Side chains at the interface of a minibinder and a bacterial ATPase

The surface to be covered on this bacterial ATPase was made of helices, neighbouring strands and several loops. The binder was a helical protein of 78 residues.

Target sequence: MSHVVAVMEREAGLGYRLAGVELREASTAEEMGRKVEALSADPGVRLVLLDEDMFRGLPAALQRKLEESRMPVFLPVPALPLRTGAVRPEEYIARLIRRAVGYQIRIRR

Starting binder: SEDEFEEALEEFEEKFERAVERFERNGGGDNYEELVEELEEAAEEFVSKVATDPESQEVLYEILLVAFPPFFFFLFRR

Structure prediction before any mutation:
């Protein structure tokens, strides 16, 4: 999992760190913007998880650039499923899968 | 096809839901390794059904695997 990086607040990233995902802490869209630029240039990074609210705060042109990236894949995720009943686990995962498929993951035809 | 993708995804969602329900019914904690193993098996099955190339398979599998710990972490907080 060393090629997976998360860009989000520390508390939001705790669960991902448990999975071995490297956390690059960011508290603002400006901080996220600088870190995604560096990560875009890192050939060792394949997947970058982004705090969704912070991602939506990025300039629209940057949002589009990240959505079009194939290496690494940038995937906005809800910060955490923090509340019971807010998002069911299987629904959360399905949303992630559908978004990843839209980001150029090829499926069988 | 899109129909095959949706069908495979529904199967994965069902397996995931049943595994989580079993984990919660058993009181959690001691069974978390079994939960992880069941979800990893379901994820591997799903990826093998839907992804066409090794790079896509790896990314999709990694997405599925990183989704488990945040959910599991909050189950313990309850």
């Amino acid at each position: 999992m060393s090629h997976v990086v998360a860009v989000m607040e520390r508390e939001a990233g705790l669960g991902y760190r448990l999975a071995g995902v490297e956390l690059r802490e960011a508290s603002t869209a400006e901080e996220m913007g600088r870190k995604v630029e560096a990560l875009s240039a890192d050939p060792g990074v394949r997947l970058v998880l982004l705090d969704e609210d912070m991602f939506r705060g990025l300039p629209a042109a940057l949002q589009r650039k990240l959505e079009e990236s194939r290496m690494p894949v940038f995937l906005p995720v809800p910060a955490l499923p923090l509340r019971t009943g807010a998002v069911r686990p299987e629904e959360y995962i399905a949303r992630l899968i559908r978004r990843a498929v839209g980001y150029q993951i090829r499926i069988r035809r | 096809s899109e129909d095959e993708f949706e069908e495979a995804l529904e199967e994965f969602e069902e397996k995931f839901e049943r595994a989580v329900e079993r984990f919660e019914r058993n009181g959690g904690g001691d069974n978390y390794e079994e939960l992880v193993e069941e979800l990893e098996e379901a994820a591997e099955e799903f990826v093998s059904k839907v992804a066409t190339d090794p790079e896509s398979q790896e990314v999709l599998y990694e997405i599925l695997l990183v989704a488990f710990p945040p959910f599991f972490f909050f189950l313990f907080r309850r």

Every structure and effect described here came from a computational prediction, and none was measured. Each round made several swaps in the parent sequence, the best binder so far, and was judged against it. The starting binder could not be placed reliably on the target.

Round 1 made S56N, I63W and P70M in the binder's third helix, and the variant underperformed in silico. Neither it nor the parent sequence had a dependable binding mode, so no contacts could account for the difference.

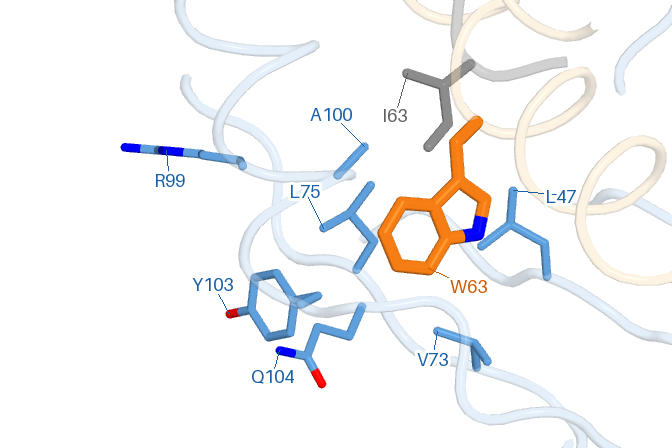
I63W near target L47, L75 and A100, with the old side chain in gray, the new in orange and target residues in blue. In every panel, a dashed line is a polar contact in that particular model; the text counts only contacts that most of the models share.

In round 2, F5W, K49D and S56Y were predicted to impair binding. They enlarged an aromatic in helix 1, reversed a charge in helix 2 and added a ring to helix 3, but the placement stayed uncertain and the cause unknown.

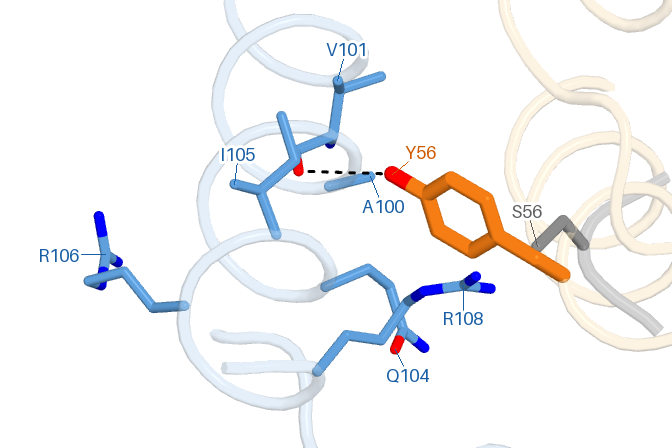
S56Y near target V101, Q104 and R108.

Round 3 tried S56V, V59I and I63Y, which came out behind in the prediction. Extra bulk along helix 3 again failed to settle the binder, and the starting design remained the parent sequence.

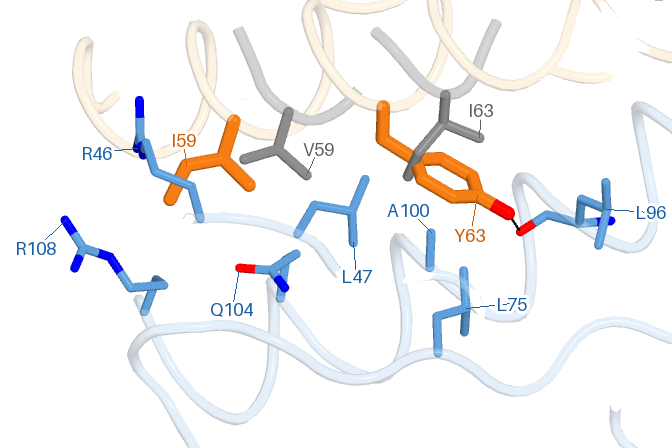
I63Y and V59I near target L47, L75, L96 and A100.

Round 4 combined A8N, F71V and L75F, which were predicted to improve binding greatly. A defined complex appeared. Near the end of helix 3, the smaller V71 lay against target P89, Y92 and I93, while the new F75 ring met target P81, R88, P89 and Y92. N8, in helix 1, had no lasting contact. Moving the ring one helical turn may have matched this proline-rich corner better, though no swap was tested alone. This variant became the parent sequence.

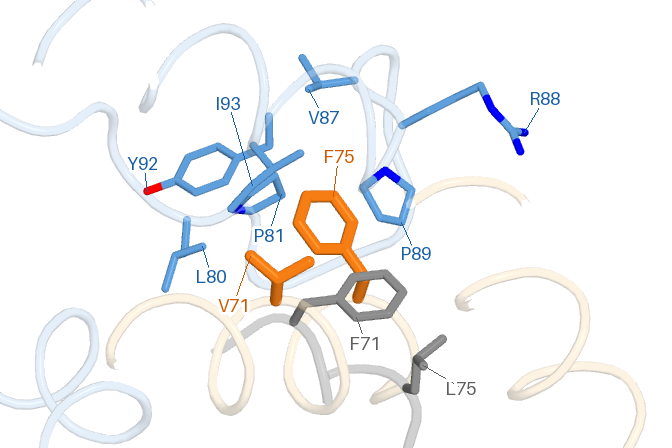
F71V and L75F with target P81, R88, P89, Y92 and I93.

With D53S, S56L, P70V and F74Y, round 5 fell far behind in the prediction. Binder F74 had rested on target L14, G15 and L80, whereas tyrosine only grazed target P81 and P89, perhaps because its hydroxyl suited that nonpolar patch poorly. Of the three target partners of P70, V70 kept only Y16. S53 and L56 made marginal contacts, and binder I63, L64 and V71 each lost a partner, suggesting a wider shift.

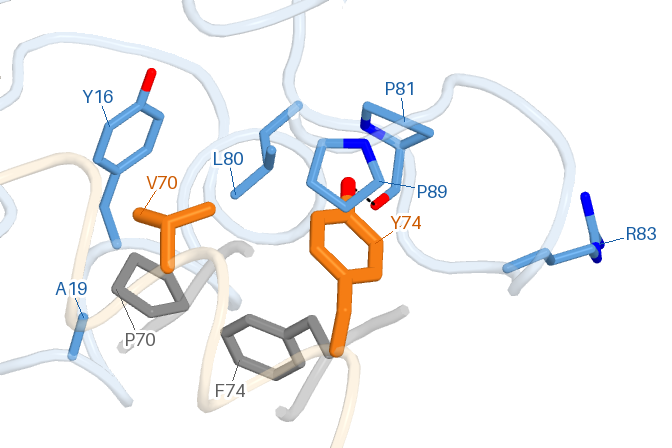
F74Y and P70V near target Y16, L80, P81 and P89, with the old binder laid onto the new pose.

The round 6 swaps, F46L, E62M, I63A and L64N, were predicted to be very harmful. Binder F46 and L64 had both covered target I97, I63 had touched target L47, L75 and L96, and E62 had hydrogen-bonded to target H3. The variant had no reliable placement, plausibly because it gave up both nonpolar bulk and a polar link.

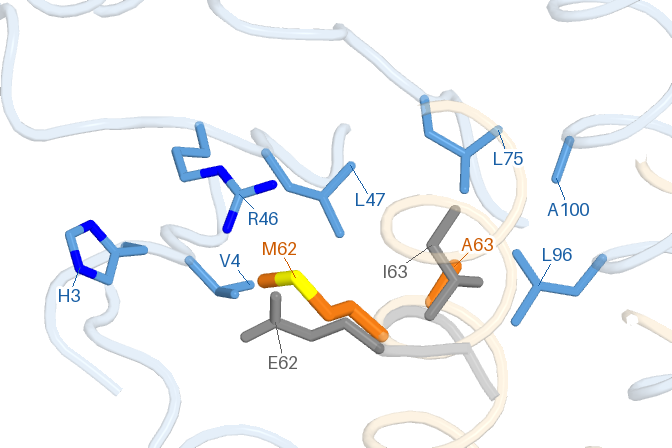
I63A and E62M near target H3, L47, L75 and L96.

Round 7 introduced F16Y, S56R and F75W and underperformed badly in silico. The complex became uncertain. Binder F16 had sat on target P89, E90 and I93, close to the corner held by F75, and larger, more polar rings may have fitted less well. Binder S56 had only brushed target Q104.

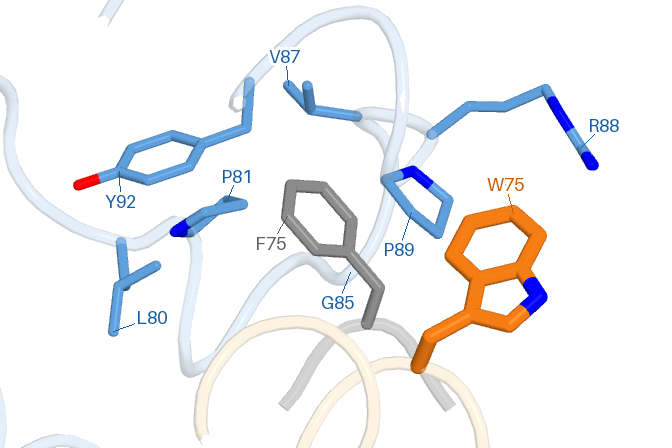
F75W near target P81, R88, P89 and Y92.

N31G, V47A and D53S, in round 8, were predicted to be harmful. None of these loop or helix 2 positions held the target steadily, before or after. Elsewhere the binder gained contacts with target A100 and V87 and lost one with target V4, which did not explain the result.

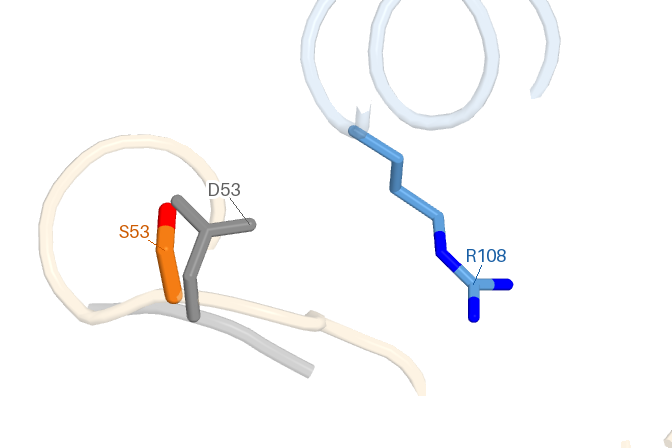
D53S with target R108.

Round 9 brought E6D, F16V, S56Q and P69F, and the prediction put it far behind. No trustworthy complex remained. Binder E6 had formed a salt bridge with target R98, which a shorter aspartate might not reach. Valine removed the F16 ring from target P89 and I93, and phenylalanine put much more bulk where P69 had met target A19.

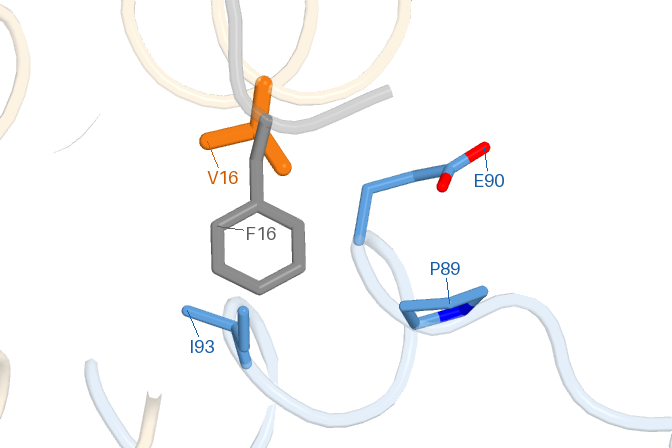
F16V near target P89, E90 and I93.

In round 10, E13L, A51F, S56A and V59F outperformed the parent sequence by a wide margin in silico. Binder V59 had touched only target V73, but phenylalanine also reached target A100, Y103 and Q104, bridging a strand and a helix. In the binder's loop, F51 found target V101 and Q104 where alanine had held nothing, and A56 settled against that same glutamine.

In helix 1, L13 added target A94 and removed a negative charge beside target E90. Binder E17 gained a salt bridge with target R88, although E58 lost one with target R46. Broader nonpolar coverage probably drove the gain, and all four swaps were carried forward.

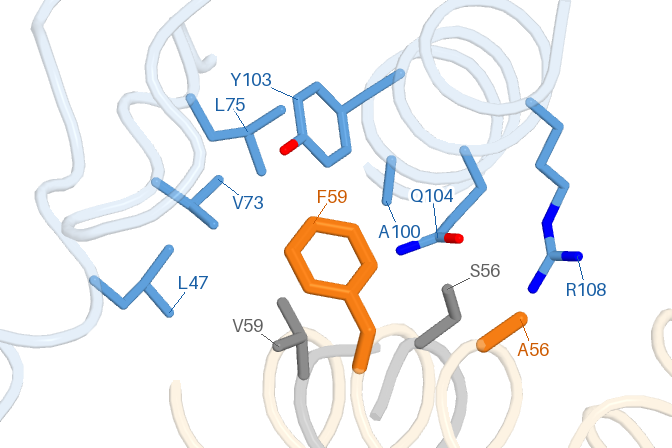
V59F and S56A with target V73, A100, Y103 and Q104.

Round 11 made G29E, V66I and P70V, which were predicted to be helpful. In helix 3, V66 had touched target M1 and V21, while the longer isoleucine met target Y16, V21 and L49. V70 kept the proline's contacts with target G15 and Y16 and added target L80. E29, in a loop, made no steady contact. The branched side chains may have filled this nonpolar area better, and the variant became the parent sequence. P70V had also been part of round 5, a reminder that a group's outcome cannot be assigned to each member.

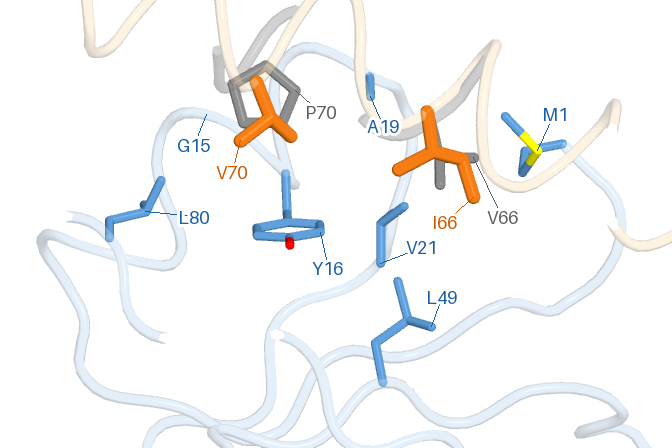
V66I and P70V with target G15, Y16, V21, L49 and L80.

For round 12, L9D, F68M and F76V were predicted to impair binding. Binder L9 had leaned on target I97, which aspartate scarcely reached. M68 and V76 lost the hold that the helix 3 rings had on target I93 and P89, and the salt bridge from binder E6 to target R98 disappeared. Thinner cover over the target helix was a likely cause.

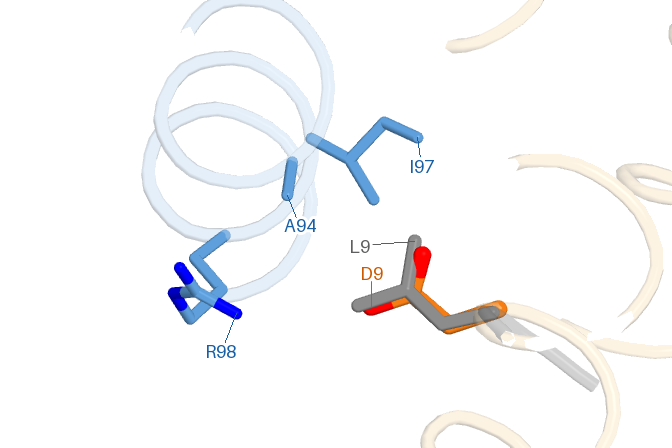
L9D with target A94, I97 and R98.

Round 13 tested E44R, A56K and F73Y, which were predicted to be harmless but no real improvement. Position 44 in helix 2 stayed off the interface. K56 kept target Q104 and reached target R108, so this position had room for a long side chain. Y73 touched target L14, G15 and L18 just as phenylalanine had, suggesting space for a hydroxyl. The parent sequence was retained.

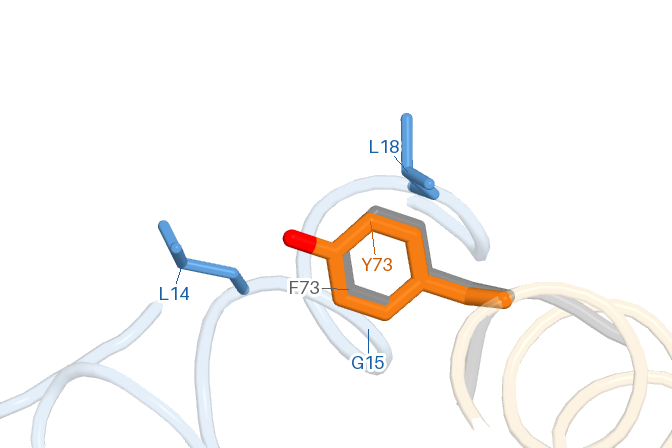
F73Y with target L14, G15 and L18.

The swaps of round 14, L9N, E62Q and L64R, underperformed severely in silico. The binder no longer had a well-defined position. Its L9 and L64 had both lain on target I97, an unpromising partner for polar replacements, and glutamine lacked the charge with which E62 had paired with target R46.

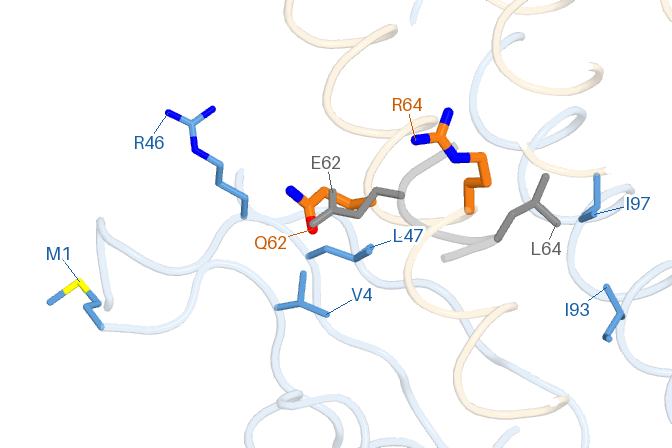
E62Q and L64R near target R46, I93 and I97.

In round 15, L9D, D53V and F74I came out far behind in the prediction. Besides charging the partner of target I97, they removed the salt bridge from binder D53 to target R108 and the ring spanning target L80, P81 and L82. The placement became unreliable. Since L9D had appeared in the milder setback of round 12, the other two swaps probably contributed.

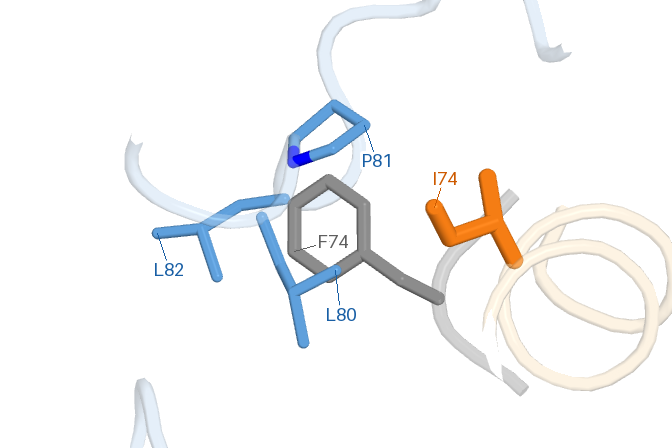
F74I near target L80, P81 and L82.

Round 16 applied E6M, F51M, I63L and I66L, which were predicted to weaken binding sharply. M6 could not form the salt bridge to target R98, and M51 kept target V101 but lost Q104. L63 lost target A100, while L66 lost target Y16 and only skimmed V21 and L49. Leucine and isoleucine are the same size, so those lost contacts suggested that the position of the branch mattered.

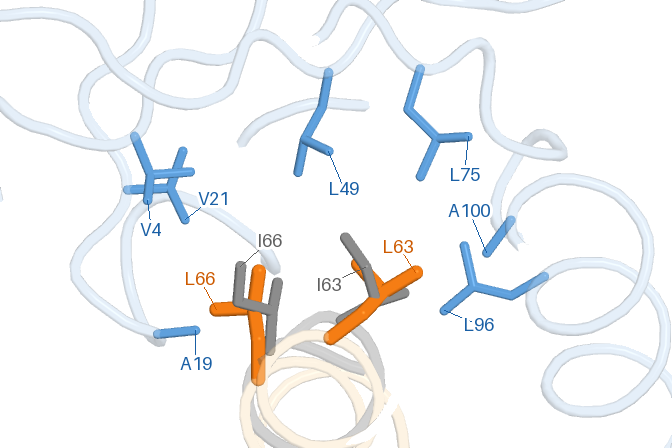
I66L and I63L with target V21, L49, L75, L96 and A100.

L13V, A67D and P69R followed in round 17 and were predicted to be strongly harmful. The shorter V13 lost target A94. In helix 3, where A67 had just grazed target L96, aspartate pressed against it and hydrogen-bonded to target Y16, and R69 took over the proline's contact with target A19. Placing charges against nonpolar surface may have cost more than the hydrogen bond repaid. The salt bridge from binder E17 to target R88 also went.

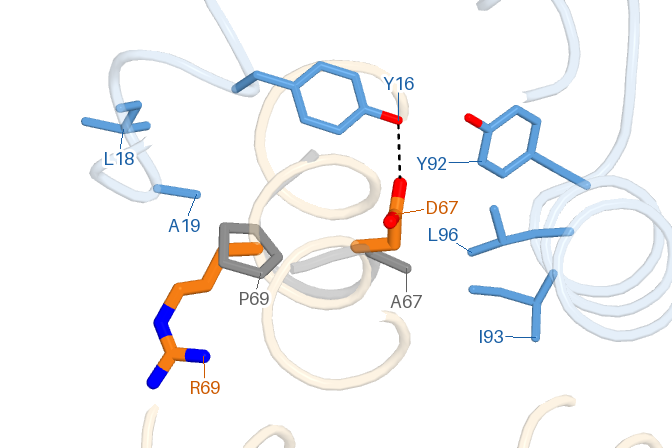
A67D and P69R with target Y16, A19 and L96.

Round 18 made F5H, F51L, L60N and P69L, and it greatly underperformed in silico. Binder F5, F51 and L60, from helix 1, a loop and helix 3, had converged on target V101, and P69 had touched target A19. Making that cluster smaller and more polar may explain why no dependable complex was found.

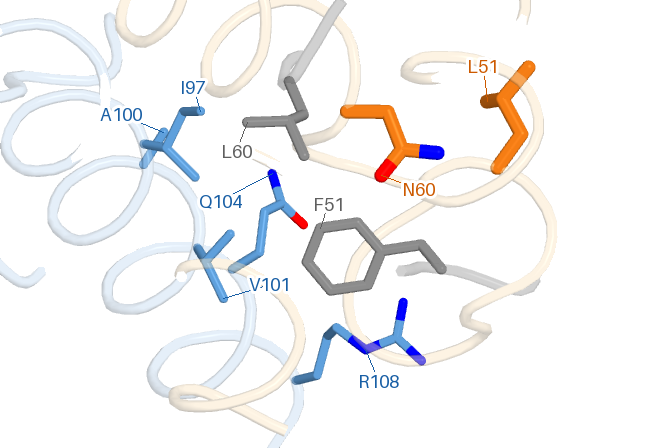
L60N and F51L near target I97, V101 and Q104, with the variant laid onto the earlier design's pose.

The best design overall was that of round 11, which carried A8N, E13L, G29E, A51F, S56A, V59F, V66I, P70V, F71V and L75F. It came out far ahead of the start in the prediction, with a confidently modelled interface.

Final binder: SEDEFEENLEEFLEKFERAVERFERNGGEDNYEELVEELEEAAEEFVSKVFTDPEAQEFLYEILLIAFPVVFFFFFRR

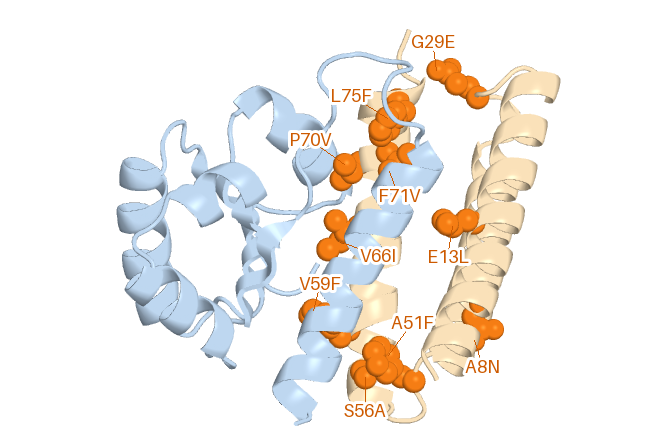
The whole final complex, with the target in pale blue, the binder in pale orange and side chains that differ from the start as orange spheres.

Although every swap was judged in a group, the predictions favored broad nonpolar cover of the target helix bearing I93, I97 and V101, supplied by binder F5, L9, F12, L13, F16, F46, F51, L60, L64 and F68. They favored phenylalanine at binder 59 against target V73 and Y103, and at 74 and 75 over the target's proline-containing loop around P81. Beta-branched side chains suited the rest of helix 3, with isoleucine at 63 and 66 and valine at 70 and 71. Acidic binder residues at 6, 17, 62 and 53 paired with target R98, R88, R46 and R108, respectively.

Binder positions 44, 56 and 73 tolerated some change. The predictions argued against polar or charged residues facing target I97, V101 or L96, against losing the salt bridges, and against assuming that a similar hydrophobic side chain would fit in place of the original.